# Editing a nanobody against an ATP-binding protein

The target is an ATP-binding protein, or possibly one domain of it: MEVKIGVRQVNRELVLESDQSAEAVAALVGEAVKADNGVLTLTDEKGRQVVVPVASLAYVEIAASGPRRVGFGA

The starting nanobody, numbered sequentially rather than by an antibody scheme: QVQLVESGGGLVQAGDSLRLSCAASGLTLKGNLLGWFRQAPGREREFVASILGNIVLQYGTDSVKGRFAISRDNAKNTMYLQMNSLKPEDTAVYYCAARGLVGGRFVNEYWGQGTQVTVSS

Backbone model:
């Protein structure tokens, strides 16, 4: 599953392919947002890590194969 | 008691803009998953957009992406949907929805009563 990450004050989009479900990735984002000084850590399918402080995040776009929604209704 | 209340719907002409609001009570929105859905008569409910904190996650279709913008105001515990360049095909009841996040899992699904948006040509 493809995940696109926008970082503030950086003109390029980070793109990674995750083996986790769209809901699992969204939960990691949610937990990072809940934490004081939170940090998002995602691991791609090759074991490489993307680490971004939540204060630097602009967006996390989740492109699920199949349903176009995350976490709602099944 | 969790309650979601939509407002800002109405009758507008094609090309107009509207801003929908979803006010939440009984739910702290920080880390919760929030979203907008819509349903036209005789059609299945359609996903429009979702947000987590201030971080946008998804838009439902290409026709929505670029015209609609989801956002939230942390101080007011309120989510918004800015709808620009409205088309008659956007006519629907718009619902806000939320899920809580507990122990790394999304739990409990809450829905508002909906607000009608009607776009005439």
């Amino acid at each position: 599953m493809e995940v696109k990450i926008g970082v503030r004050q950086v003109n390029r989009e980070l793109v990674l392919e995750s083996d986790q479900s769209a809901e699992a990735v969204a939960a990691l984002v949610g937990e990072a947002v809940k934490a004081d000084n939170g940090v998002l850590t995602l691991t791609d399918e090759k074991g490489r890590q993307v680490v971004v402080p939540v204060a630097s995040l602009a967006y996390v776009e989740i492109a699920a194969s199949g349903p176009r929604r995350v976490g709602f209704g099944a | 008691q969790v309650q979601l209340v939509e407002s800002g719907g109405g009758l507008v002409q094609a090309g107009d803009s509207l801003r929908l609001s979803c006010a939440a009570s009984g739910l702290t929105l920080k880390g919760n998953l929030l979203g907008w859905f819509r349903q036209a008569p005789g059609r299945e409910r359609e996903f429009v957009a979702s947000i987590l904190g201030n971080i946008v996650l998804q838009y439902g279709t290409d026709s929505v992406k670029g015209r609609f913008a989801i956002s939230r105001d942390n101080a007011k515990n309120t989510m918004y949907l800015q709808m620009n360049s409205l088309k008659p095909e956007d006519t629907a009841v718009y619902y806000c929805a939320a899920r809580g996040l507990v122990g790394g899992r999304f739990v409990n699904e809450y829905w508002g009563q909906g607000t009608q948006v009607t776009v005439s040509s």

All structures and binding outcomes here are computed predictions, not laboratory measurements.

## Trial 1: p.Gly35Arg and p.Gly53Arg

The starting design is the first reference. Its Gly35, in CDR1, grazes target Phe72, while Gly53, in CDR2, grazes target Val33. Changing both to arginine is predicted to destabilize the complex.

The nanobody can no longer be placed reliably. Long, charged side chains may not fit these spots, though neither edit can be blamed individually.

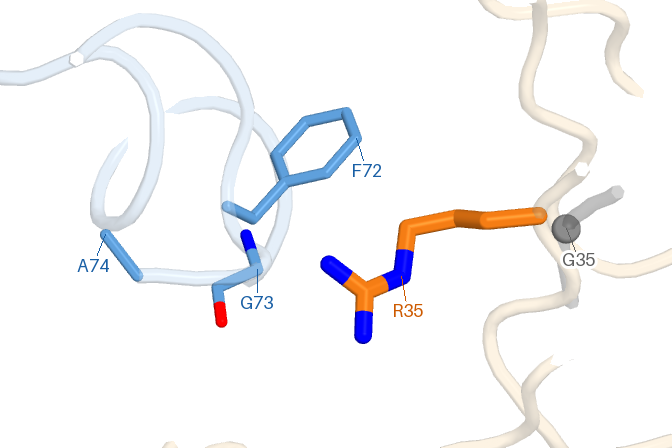
The p.Gly35Arg edit, with the old residue in gray, the new one in orange, and target Phe72, Gly73 and Ala74 in blue. The close-ups each come from a single predicted structure, whose polar contacts are dashed; a bond that most other predictions lack is treated as absent in the text.

## Trial 2: p.Phe106Val

Valine replaces Phe106 in CDR3, whose ring lies against Glu23, Ala26 and Ala27 on a target helix. Predicted binding is greatly reduced.

No dependable binding geometry emerges. Alanines leave a shallow surface that a ring can cover, and valine probably lacks the reach.

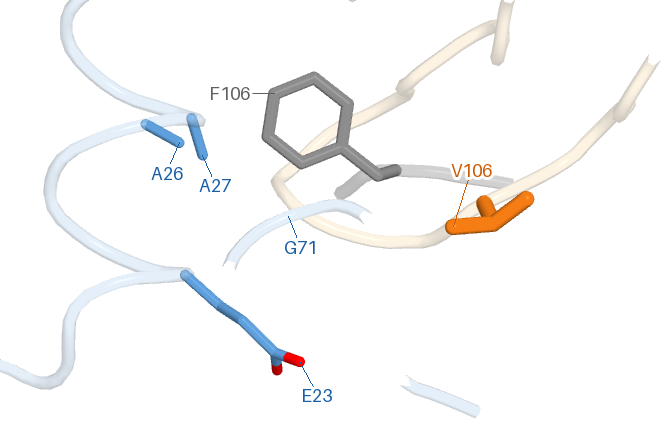
The p.Phe106Val edit beside target Glu23, Ala26, Ala27 and Gly71.

## Trial 3: p.Gly35Leu

Binder Gly35, only just in touch with target Phe72, becomes leucine. This is computed to be unfavorable.

Leu35 does settle against Phe72, but binder Lys30 loses its packing with target Val33 and Lys34, and binder Phe47 leaves target Arg69. Added bulk here seems to nudge the partners out of alignment.

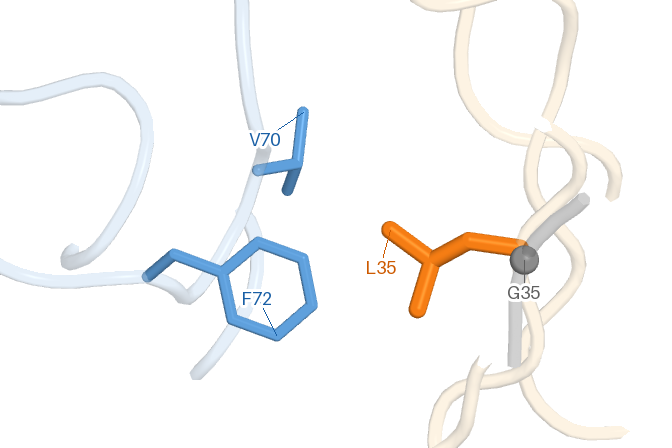
The p.Gly35Leu edit with target Val70 and Phe72.

## Trial 4: p.Leu52Phe and p.Phe106Asn

Leu52 in CDR2, resting on target Ala26, Val29 and Gly30, grows to phenylalanine. Binder Phe106, on the same target helix, becomes asparagine. The pair is predicted to diminish binding sharply.

The resulting structure is too uncertain to interpret. Given trial 2, losing the ring at 106 could be explanation enough, leaving the effect of Phe52 unknown.

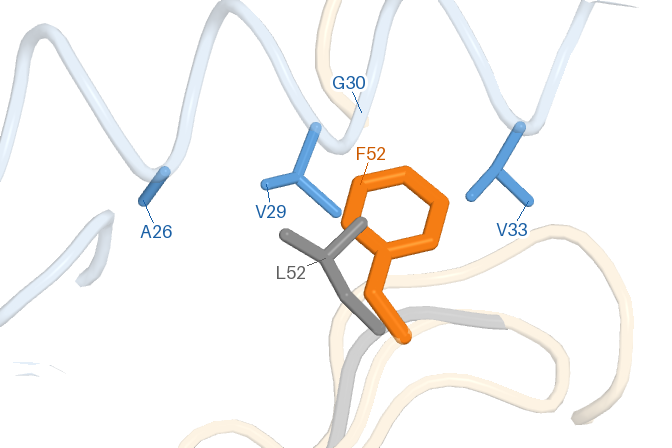
The p.Leu52Phe edit with target Ala26, Val29, Gly30 and Val33.

## Trial 5: p.Leu101Tyr and p.Phe106Val

Tyrosine replaces Leu101 in CDR3, which touches target Ala27, Gly30 and Glu31, and valine again replaces the binder ring over target Ala26 and Ala27. Together they are computed to be strongly unfavorable.

There is no trustworthy arrangement to inspect. Because p.Phe106Val does this alone, the trial says little about Tyr101.

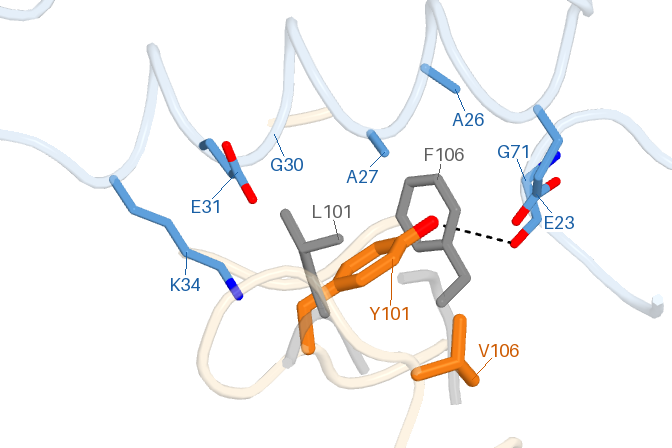
The p.Leu101Tyr and p.Phe106Val edits near target Glu23, Ala26, Ala27, Gly30, Glu31 and Lys34.

## Trial 6: p.Leu52Ile

Binder Leu52, against target Ala26, Val29 and Gly30, becomes its isomer, isoleucine. Predicted binding is improved, and this design replaces the start as the reference.

Ile52 keeps those neighbors and adds target Val33. Branching closer to the backbone apparently suits this hydrophobic helix face, improving the fit without adding size.

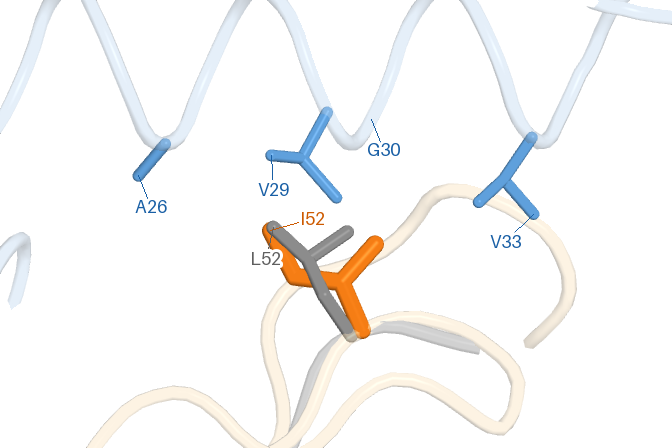
The p.Leu52Ile edit beside target Ala26, Val29, Gly30 and Val33.

## Trial 7: p.Leu101Asp

In the reference, binder Leu101 lies across target Ala27, Gly30, Glu31 and Lys34, with a backbone hydrogen bond to that lysine. Aspartate here is predicted to destabilize the complex severely.

Asp101 forms a salt bridge with Lys34 but sits near the similarly negative Glu31, and the leucine's packing is gone. Binder Lys30 and Phe47 also lose contacts. Repulsion and lost nonpolar contact likely outweigh the new ion pair.

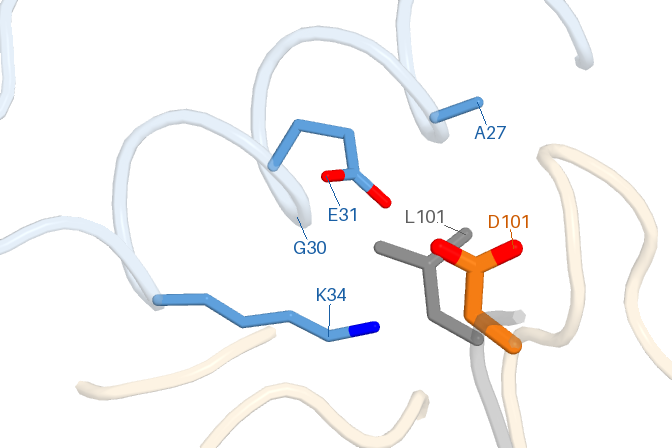
The p.Leu101Asp edit with target Ala27, Gly30, Glu31 and Lys34.

## Trial 8: p.Leu57Tyr

Leu57 in CDR2 leans on target Val60 and Ile62 and shares a backbone hydrogen bond with Ile62. With tyrosine in its place, predicted binding is essentially unchanged, so the reference stays.

Tyr57 merely brushes Val60, and the backbone bond disappears. The contacts do not explain why this costs so little.

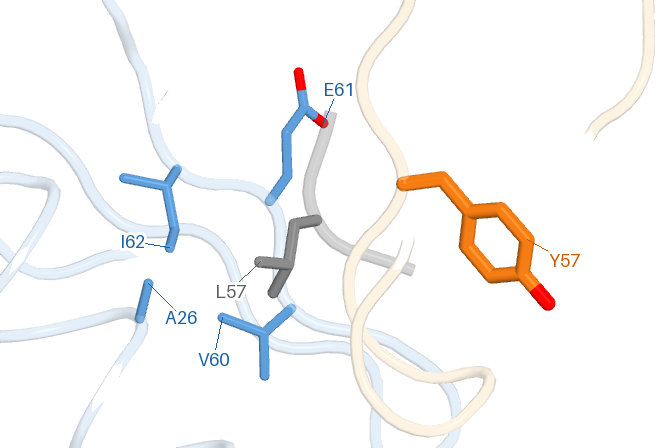
The p.Leu57Tyr edit with target Ala26, Val60, Glu61 and Ile62.

## Trial 9: p.Ala97Ser

Serine adds a hydroxyl to Ala97 in CDR3, a neighbor of target Phe72. The edit is computed to be roughly neutral and is not kept.

Ser97 meets the same ring, suggesting that either small side chain fits.

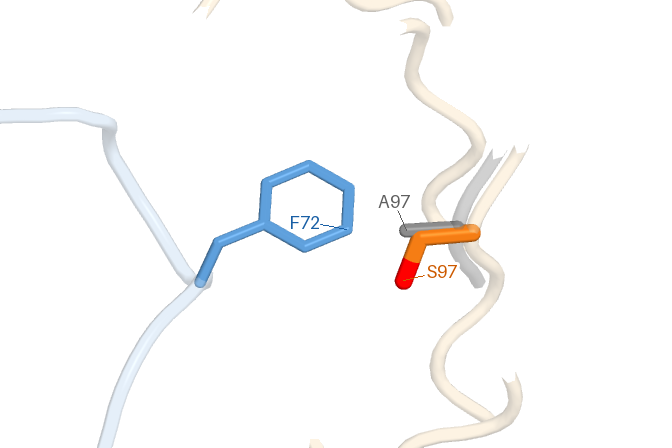
The p.Ala97Ser edit next to target Phe72.

## Trial 10: p.Val56Glu and p.Leu57Tyr

Val56 in CDR2, whose backbone pairs with Val60 on a target strand, becomes glutamate. Binder Leu57, against target Val60 and Ile62, again becomes tyrosine. Predicted binding is markedly reduced.

The nanobody's placement becomes uncertain. Since Tyr57 alone is tolerated, suspicion falls on Glu56, which may put a charge in hydrophobic surroundings, although the combination could also matter.

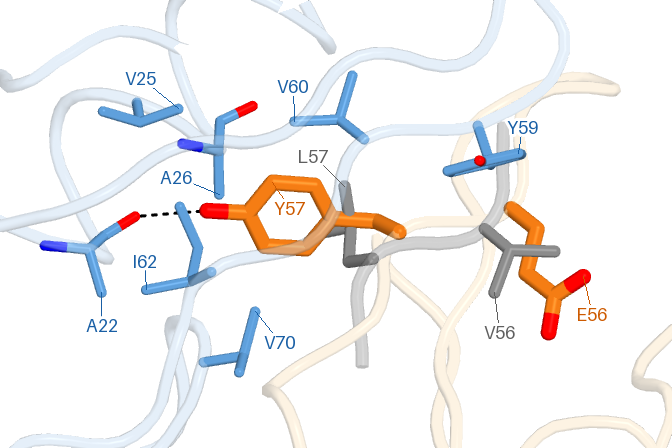
The p.Val56Glu and p.Leu57Tyr edits near target Val25, Ala26, Tyr59, Val60, Ile62 and Val70.

## Trial 11: p.Gly53Val

Binder Gly53, in faint contact with target Val33, becomes valine. This is predicted to diminish binding substantially.

Val53 makes fuller contact with Val33, but binder Lys30 loses its packing with target Val33 and Lys34, and binder Ile52 leaves target Ala26. The loop may need glycine's small size or backbone freedom.

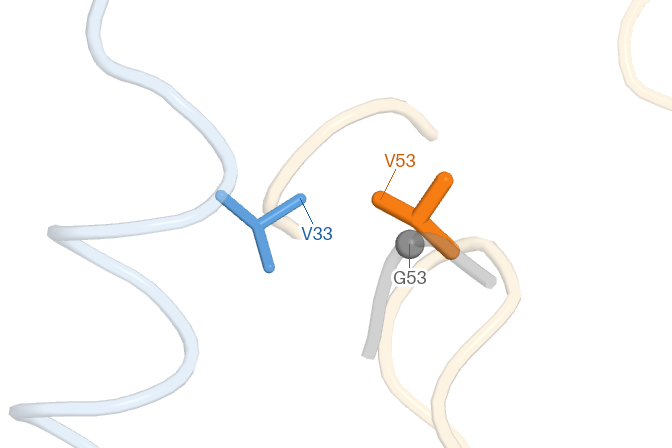
The p.Gly53Val edit next to target Val33.

## Trial 12: p.Leu57Arg

Arginine replaces binder Leu57 beside target Val60 and Ile62. Predicted binding stays about level, and the reference keeps leucine.

Arg57 finds no lasting partner. The backbone bond to target Val60 passes from binder Val56 to Ile55, while Val56 takes over contact with target Val29 from binder Ile52. This rearrangement of CDR2 may offset the loss.

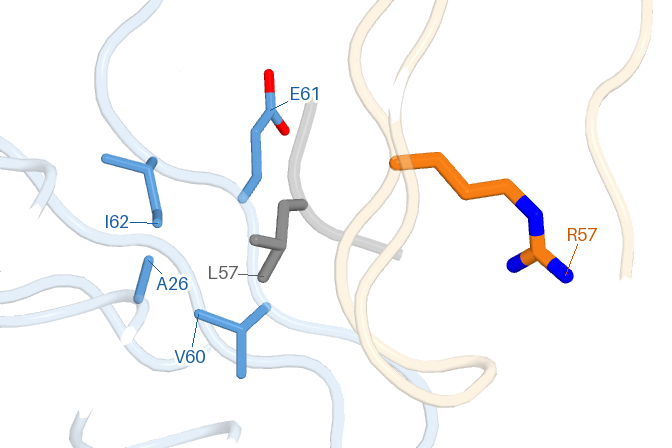
The p.Leu57Arg edit with target Ala26, Val60, Glu61 and Ile62.

## Trial 13: p.Gly103Ala

Gly103 in CDR3 skims target Glu31. Changing it to alanine is computed to make little difference, and the edit is set aside.

Ala103 touches Glu31 just as lightly, so the position probably lies at the rim of the interface.

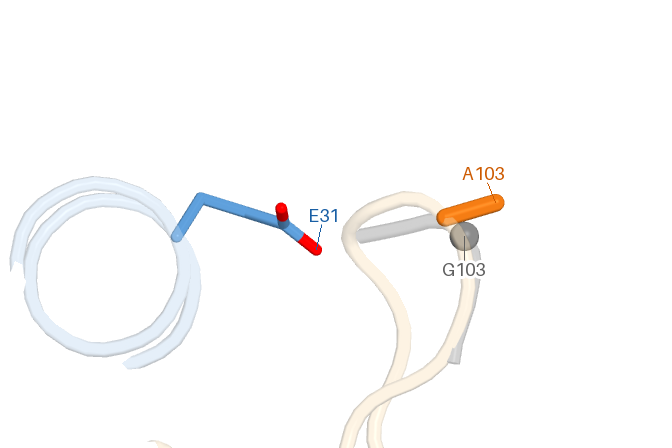
The p.Gly103Ala edit beside target Glu31.

## Trial 14: p.Val56Ile and p.Arg99Ala

Binder Val56, paired through its backbone with target Val60, becomes isoleucine. Alanine replaces Arg99 in CDR3, which touches target Phe72 and hydrogen-bonds to the backbone of target Gly71. The pair is predicted to stabilize the complex, and both edits join Ile52 in the reference.

Ile56 retains the Val60 bond, adds a backbone bond to target Ala58 and rests against target Tyr59. Ala99 gives up the Gly71 bond but still meets Phe72. Better strand pairing may help, as may removing a bulky charge, but the trial cannot separate them.

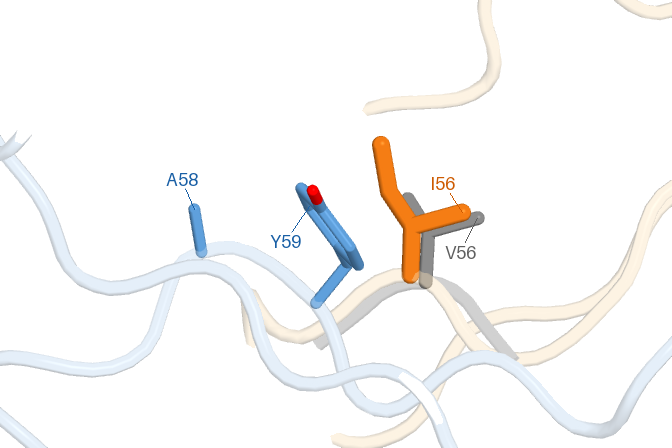
The p.Val56Ile edit with target Ala58 and Tyr59.

## Trial 15: p.Phe106Tyr

Binder Phe106 now contacts target Ala26, Ala27 and Val70. Changing it to tyrosine is predicted to boost binding, and the edit enters the reference.

Tyr106 stays against Ala26 and Val70, loses Ala27, and forms a hydrogen bond to the Ala26 backbone. The likely benefit is a polar anchor added to a ring that already fits.

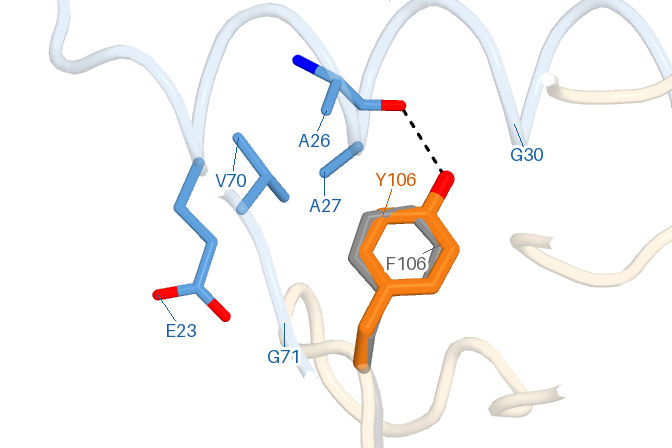
The p.Phe106Tyr edit near target Ala26, Ala27, Gly30 and Val70.

## Trial 16: p.Ile56Trp

Tryptophan replaces binder Ile56, which touches target Tyr59 and pairs with the backbones of target Ala58 and Val60. The edit is computed to be unfavorable, so isoleucine stays.

Trp56 reaches target Val25, Ala26, Val29, Val60, Ile62 and Val70 but loses its backbone bonds. Binder Ile55 picks up the bond to Val60, while binder Ile52, Asn54 and Leu57 lose contacts. Accommodating the large ring probably distorts CDR2.

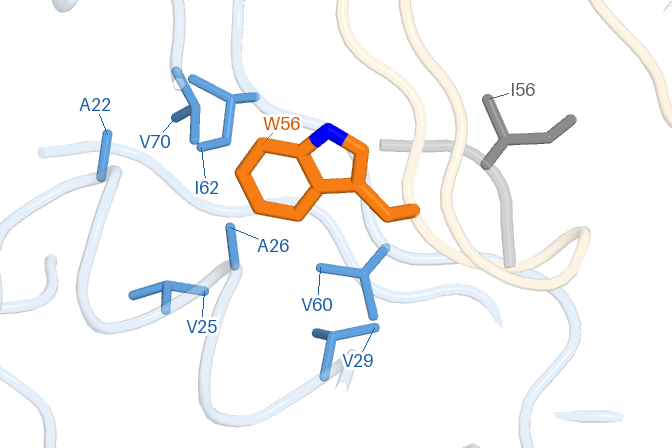
The p.Ile56Trp edit among target Val25, Ala26, Val29, Val60, Ile62 and Val70.

## The design with p.Leu52Ile, p.Val56Ile, p.Arg99Ala and p.Phe106Tyr

The best design overall is the reference from trial 15, whose predicted binding is greatly improved over the start.

Its sequence: QVQLVESGGGLVQAGDSLRLSCAASGLTLKGNLLGWFRQAPGREREFVASIIGNIILQYGTDSVKGRFAISRDNAKNTMYLQMNSLKPEDTAVYYCAAAGLVGGRYVNEYWGQGTQVTVSS

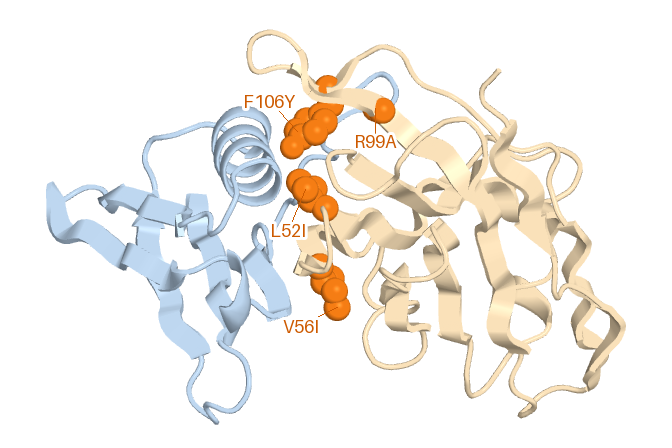
The whole final complex, with the target in pale blue, the binder in pale orange, and side chains that differ from the start as orange spheres.

## What this target wants from a binder

Along the target helix from Ala26 to Val33, the predictions favor well-fitted, largely nonpolar binder side chains: isoleucine at 52, leucine at 101 and an aromatic ring at 106, preferably tyrosine.

At target Ala58 to Val60, they favor backbone pairing with CDR2 and a modest, branched hydrophobic residue at binder position 56. Isoleucine does best there, though its gain is seen only together with Ala99.

Target Phe72 is surrounded by binder Leu33, Phe37, Ala97, Ala99, Glu109 and Trp111. Binder Gln58 hydrogen-bonds to the backbone of the same target loop, and binder Lys65 forms a salt bridge with target Glu61. Most of these positions are untested. The substitutions tried singly at binder positions 57, 97 and 103 leave predicted binding about the same.

The predictions argue against adding bulk at binder Gly35 or Gly53, removing the ring at 106, and placing aspartate at 101 or tryptophan, and probably glutamate, at 56. They tend to favor small refinements of shape over new contacts that displace the surrounding loops.